# Substitutions in a minibinder designed against Borreliella burgdorferi CheD

The target was the probable chemoreceptor glutamine deamidase CheD of Borreliella burgdorferi.

Target sequence: MLNHFNFKLKRDVTIIVPGEAFVSNKRVISTILGSCVAVVLCDESNNLIGMNHYVLVKSDLDISPDQRGRYGIYAIPMLINAMLENGASKSNLKAKLFGGTNFMAKGSVKVGLENSEFAVNTLNKYRIPILAKDFDQSKSRKIFAFPENFKVIVEYPDGTKVF

Starting binder sequence: MELTEEMKEVIELMLWFLEDFDEGQIEYMSYKGLLKNNDESYESFEEFLEDYIKEFAEVFNVELTEEEIKRVIEEVKKRI

Predicted complex (target, then binder):
Amino acid sequence: MLNHFNFKLKRDVTIIVPGEAFVSNKRVISTILGSCVAVVLCDESNNLIGMNHYVLVKSDLDISPDQRGRYGIYAIPMLINAMLENGASKSNLKAKLFGGTNFMAKGSVKVGLENSEFAVNTLNKYRIPILAKDFDQSKSRKIFAFPENFKVIVEYPDGTKVF
Amino acid sequence: MELTEEMKEVIELMLWFLEDFDEGQIEYMSYKGLLKNNDESYESFEEFLEDYIKEFAEVFNVELTEEEIKRVIEEVKKRI
Repeated sequence: MLNHFNFKLKRDVTIIVPGEAFVSNKRVISTILGSCVAVVLCDESNNLIGMNHYVLVKSDLDISPDQRGRYGIYAIPMLINAMLENGASKSNLKAKLFGGTNFMAKGSVKVGLENSEFAVNTLNKYRIPILAKDFDQSKSRKIFAFPENFKVIVEYPDGTKVF
Repeated sequence: MELTEEMKEVIELMLWFLEDFDEGQIEYMSYKGLLKNNDESYESFEEFLEDYIKEFAEVFNVELTEEEIKRVIEEVKKRI
């Protein structure tokens, strides 16, 4: 996890990597995504955002508690709980979902699709509305989530989109 | 060592990540290192690059050898 001032945005930014999560009422949260998925949660009434970054839905091996954030079956409930612990109300939570790119030209396993479908299904089970999804990209994404308006800026190698 | 396609992808991702820092921040990192977490710092710019190159290789589901990582560090340093 890396904290810095982003001079282009003129904002303090927290950068998360695979397996990490962060909840903020002030800092922008950023990550870079390939086949991994970021779930971004917001409670606008409490001025809170949270973001995770998970790599796979589940592990076939026993995993230590400090690695759980890498796996969607743990990462999504853990992020919801982190939002609640920071003062969010469950009924206020909204989601935006990013990543899940399918680079699998070389294999039969579609990791990005499995990760993205899991995120959608899990948030639906929690009855958390999904306001936006960005899964249909062939390349990496750099995302910036803003707490004050639930804006997510997505940078691609060849353009930018706001969600 | 010659750059594989996987190494080139990691190099491009690392350079793209570093674009969020201005030249003054990059010079400072090259000289002083960066905080690893809020309370820790890297001992060198190379240690910082190695950590993030490993994370970005994971973003692509790529495994790099220690020799490949060193070669990627060299290439990133040349281009910044």

Binding was never measured, and every structure and outcome described here was computed by a prediction model.

## F21L

With F21L, in the loop after the binder's first helix, the modelled interface deteriorated sharply. The phenylalanine had rested against target L2 and H4, whereas the mutant could not be placed reliably. Leucine is also hydrophobic, so the ring's size or flatness probably mattered.

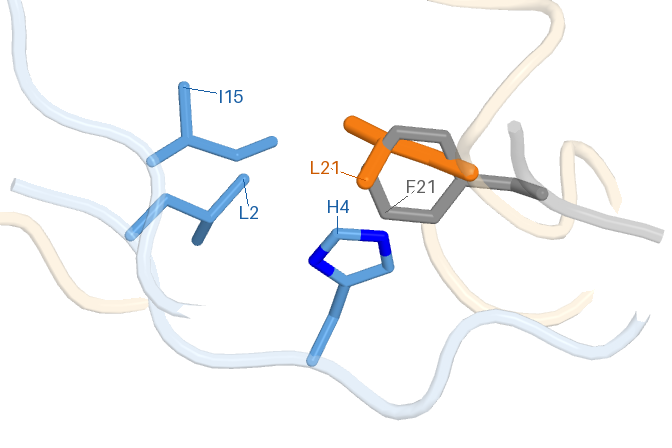
F21L beside target L2, H4 and I15, with the old side chain gray, the new one orange and target residues blue. Here and below, any dashes link polar atoms that lie close in one sampled model; a bond that most other predictions lack is treated as absent in the text.

## F60L

F60L, in the third helix, was expected to give a much stronger binder. Phenylalanine had lain against target F103, while leucine only grazed F103, K106 and S140. Binder W16 gained target P157 and binder V59 gained target I32, suggesting that less bulk let neighbouring residues settle closer. This mutant became the parent sequence.

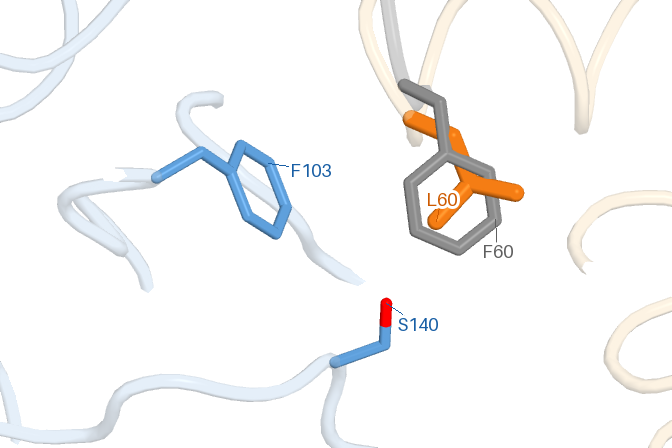
F60L with target F103 and S140.

## W16M, F17L and E55Y

Combining W16M and F17L in the first helix with E55Y in the third made the modelled interface far worse. In the parent sequence, W16 covered target S140–K142 and E155–P157, F17 met target I15 and I32, and E55 met target V17. No dependable complex emerged, perhaps because adjacent aromatic rings were lost together.

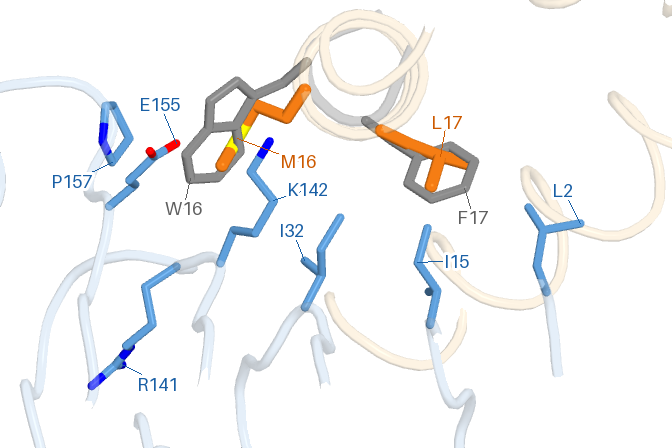
W16M and F17L near target I15, I32, K142 and E155.

## W16Y and N37D

The mutant carrying W16Y and the loop substitution N37D was predicted to bind much more weakly. Tyrosine kept the backbone hydrogen bond to target K142 and added one to the backbone of E155, but covered less surface than tryptophan, a plausible cost. Binder residue 37 switched from target M1 to N3, and binder V59 lost target I32.

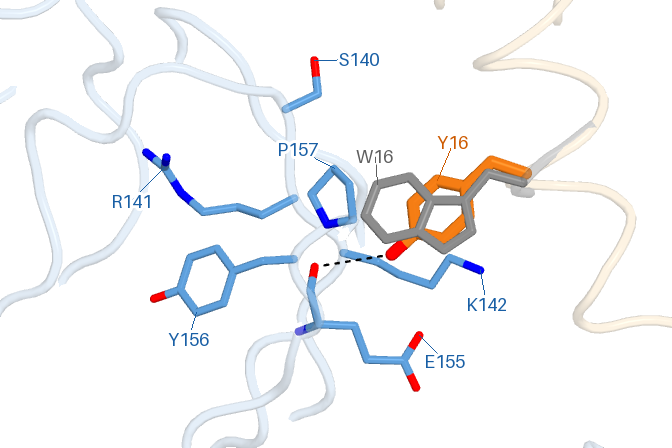
W16Y against target S140–K142 and E155–P157.

## F21Y

F21Y caused a large deterioration of the modelled interface. The ring retained target H4 but lost L2, which binder L34 now contacted. The added hydroxyl may have been too bulky or polar beside that leucine, so aromatic character alone seemed insufficient.

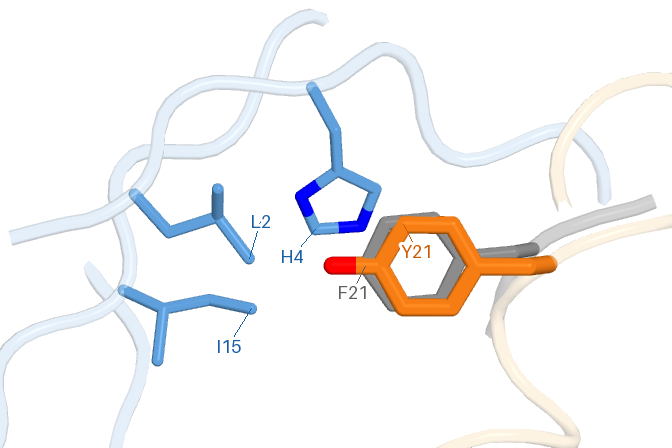
F21Y with target L2, H4 and I15.

## F17L and F21S

A far weaker binder was expected from F17L with F21S. Both rings were removed from the largely hydrophobic surface formed by target L2, H4, I15 and I32, and the binder's position became uncertain. Serine offers little to bury there, although the substitutions' effects could not be separated.

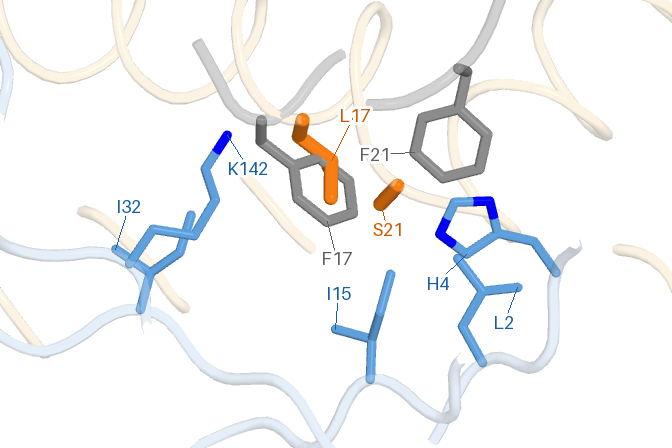
F21S and F17L, superimposed on the earlier pose, near target L2, H4, I15 and I32.

## W16D, F17W and L60W

The modelled interface deteriorated severely under W16D, F17W and L60W, and no credible arrangement was found. Aspartate put a negative charge where tryptophan had met target E155, while the new tryptophans added bulk at sites facing target I32 and F103. Repulsion, crowding or both may have contributed.

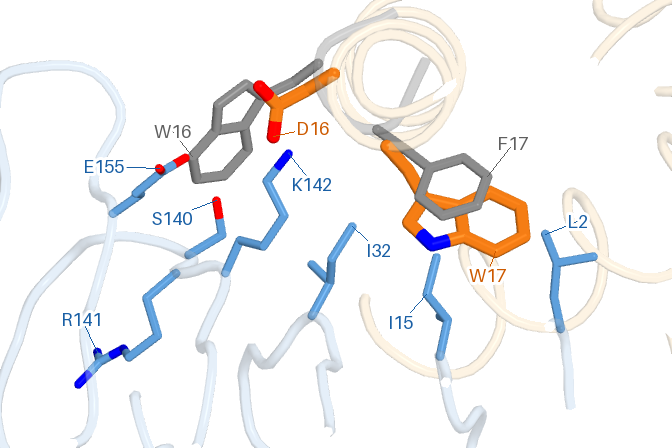
W16D and F17W near target I15, I32, K142 and E155.

## E27R, L35P and K36D

E27R in the second helix, with L35P and K36D in the following loop, improved the modelled interface. Residue 27 had no persistent target contact in either form, proline gave up leucine's contact with target L2, and D36 only brushed target N3. Binder N38, however, now lay against N3 and hydrogen-bonded to its backbone, possibly reflecting a reshaped loop. All three substitutions were carried forward.

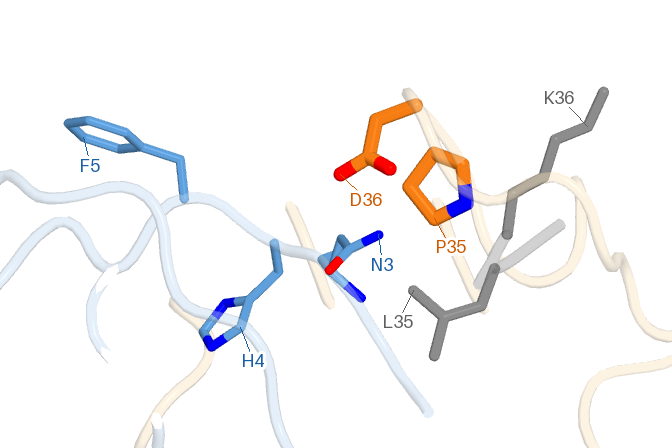
L35P and K36D near target N3, H4 and F5, with the old binder superimposed on the new pose.

## E55D, F56V and L60F

Together, the third-helix substitutions E55D, F56V and L60F were expected to weaken binding. Residue 55 moved from target V17 to P18, and both residue 56 and binder L13 lost target I32. The restored F60 reached target I32–G34, F103 and S140, but its broader contact apparently did not compensate.

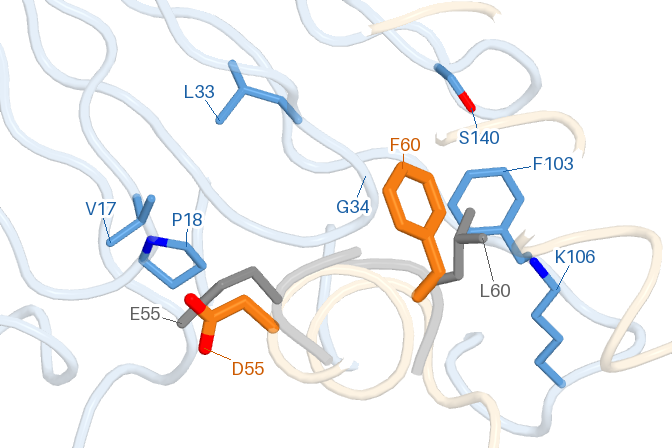
L60F and E55D with target V17, P18, L33, G34 and F103.

## L34A, N38S and Y52F

The modelled interface was essentially unchanged by L34A and N38S in the loop and Y52F in the third helix. Alanine lost target L2 and serine lost the hydrogen bond to target N3, while F52 still met L2 and V17. Those loop contacts and the tyrosine hydroxyl therefore seemed dispensable, and the parent sequence was retained.

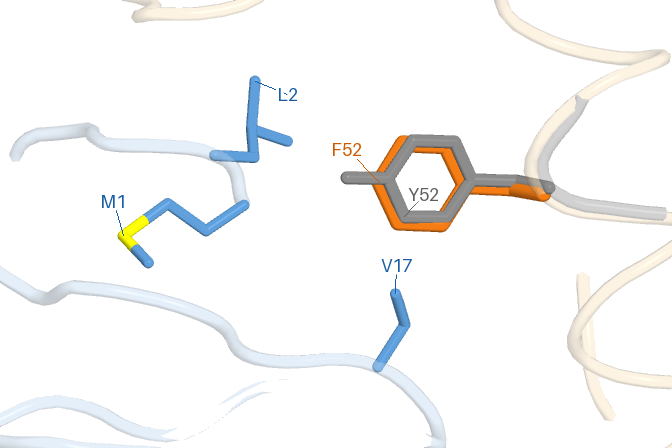
Y52F with target M1, L2 and V17.

## F17I, F21S and Q25T

Predicted binding fell steeply with F17I, F21S and Q25T, and the complex could not be modelled with confidence. Besides removing both rings, this mutant shortened Q25 in the second helix, which had touched target F7 and hydrogen-bonded to the backbone of F5. Threonine may have lacked the necessary reach.

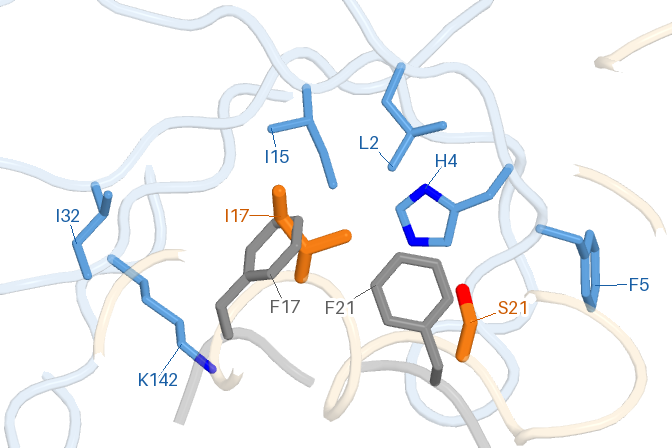
F17I and F21S near target L2, H4, I15 and I32.

## S30Q and E55N

S30Q with E55N was expected to make a stronger binder. Residue 30, in the second helix, made no lasting target contact before or after. N55 kept target V17 and added P18, a nonpolar patch that may suit a neutral amide better than a carboxylate, though neither substitution was tested alone. Both entered the parent sequence.

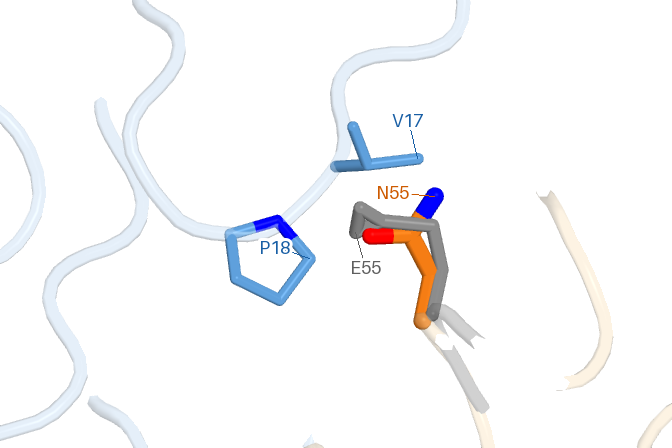
E55N with target V17 and P18.

## W16R, D36E and F48R

Introducing W16R, D36E and F48R greatly degraded the modelled interface. The binder adopted a different pose, with R16 abandoning the tryptophan site to meet target V17 and form a salt bridge with target E20. Third-helix residue 48 moved from target L2 to F103, and residue 36 left target N3. Replacing aromatic rings with charges probably undermined the original fit.

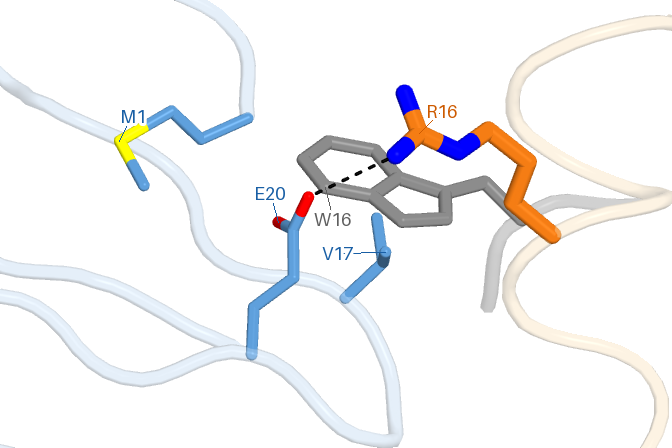
W16R with target M1, V17 and E20, with the old binder superimposed on the new pose.

## W16F, F17M and N38G

W16F, F17M and N38G yielded a mutant expected to be a much weaker binder. F16 kept the backbone hydrogen bond to target K142 but lost S140, Y156 and P157, suggesting again that a single ring was too small. M17 preserved contact with target I15 and I32, whereas G38 lost target N3 and binder V59 lost I32.

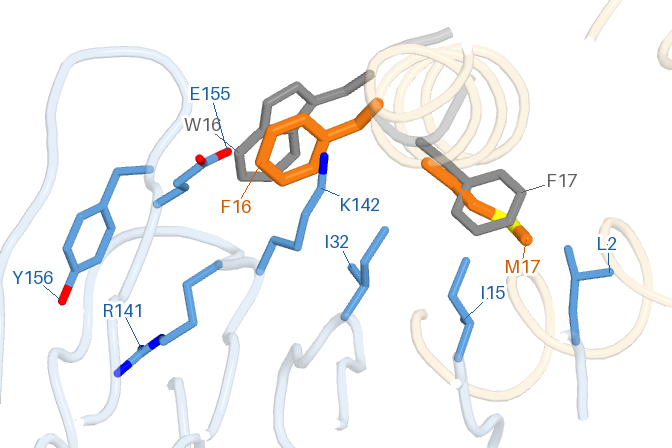
W16F and F17M with target I15, I32, R141, K142 and E155.

## W16Y and F56W

Pairing W16Y with F56W led to a major deterioration of the modelled interface, leaving no trustworthy pose. Tyrosine reduced the ring area available to target S140–K142 and E155–P157, and tryptophan may have been too large for phenylalanine's place against target I32.

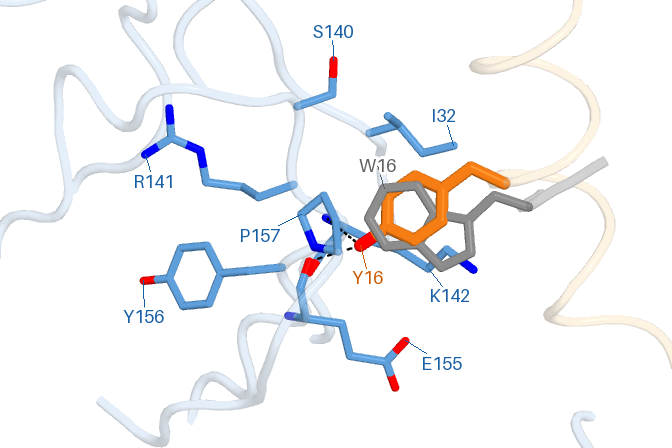
W16Y with target I32, S140–K142 and E155–P157.

## D20E and F56G

With D20E in the first helix and F56G, binding was predicted to be far weaker. Glutamate kept the salt bridge to target K142, though it fitted less closely and remained near the like-charged E155. Glycine lost target I32 and the pose shifted. Glycine also tends to destabilise helices, making F56G the likelier, but unproven, cause.

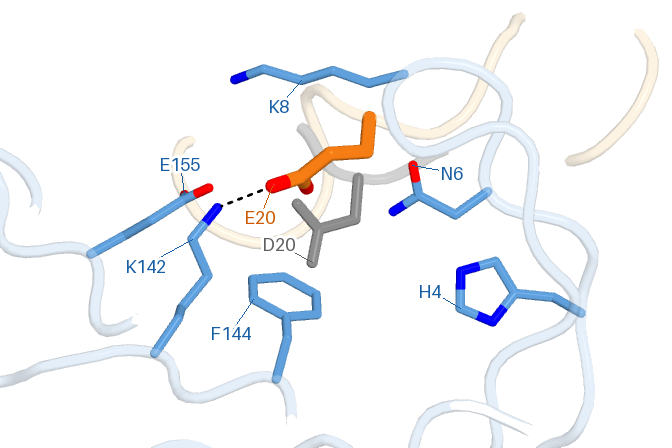
D20E with target K142, F144 and E155.

## D22M

The modelled interface deteriorated with D22M, in the loop before the second helix. Methionine contacted target F7 as aspartate had, and binder L60 drew closer to target F103. These contacts did not explain the decline.

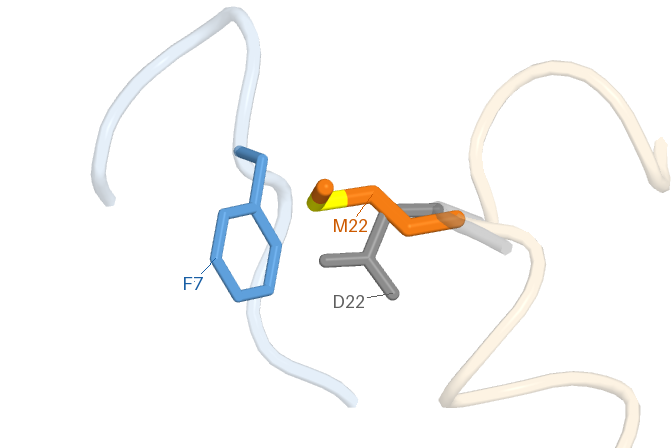
D22M beside target F7.

## D22Q and P35I

D22Q with P35I was expected to bind far more weakly. D22 had touched target F7, and in this parent sequence P35 touched target L2, but the mutant had no reliable placement. Aspartate and proline can both organise loops, so altered loop geometry was a possible cause.

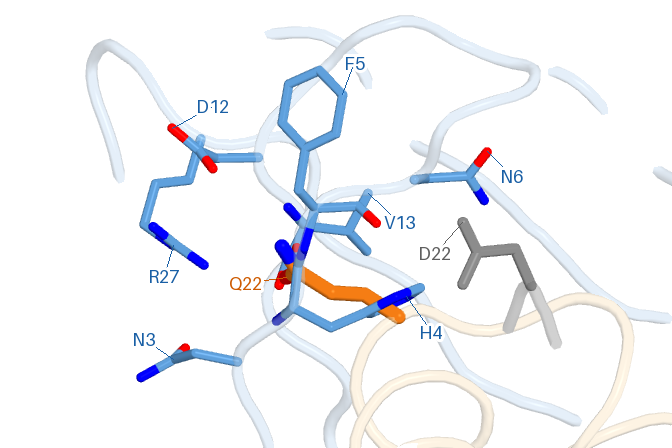
D22Q, superimposed on the earlier pose, near target N3, H4, F5 and N6.

## The resulting design and the target's preferences

The best design carried E27R, S30Q, L35P, K36D, E55N and F60L, and was expected to be a much stronger binder than the starting sequence.

Final binder sequence: MELTEEMKEVIELMLWFLEDFDEGQIRYMQYKGLPDNNDESYESFEEFLEDYIKNFAEVLNVELTEEEIKRVIEEVKKRI

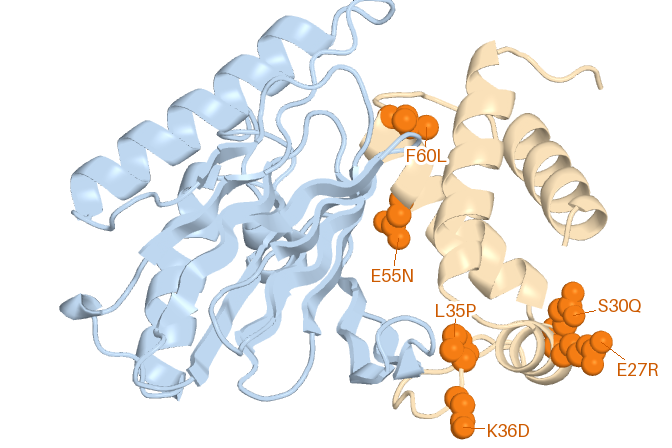
The final complex, with the target pale blue, the binder pale orange and side chains differing from the start as orange spheres.

The predictions favored an aromatic core: binder W16 across target S140–K142 and E155–P157, F21 against target L2, H4 and I15, F17 against I15 and I32, and F56 against I32. Only F21 was tested by single substitutions, and it accepted neither leucine nor tyrosine. Every mutant altering W16, F17 or F56 also fared worse, though always with other changes present.

Around this core, the models favored leucine over phenylalanine at binder position 60, aspartate at 22 and, less certainly, a neutral amide at 55. The final interface also included salt bridges from binder E9, D20 and E58 to target K106, K142 and R70, respectively, whose individual value was untested. Positions 34 and 38 appeared tolerant of smaller residues, and 52 needed no hydroxyl. The predictions argued against shrinking or charging the core aromatics, and against adding bulk at 56 or 60.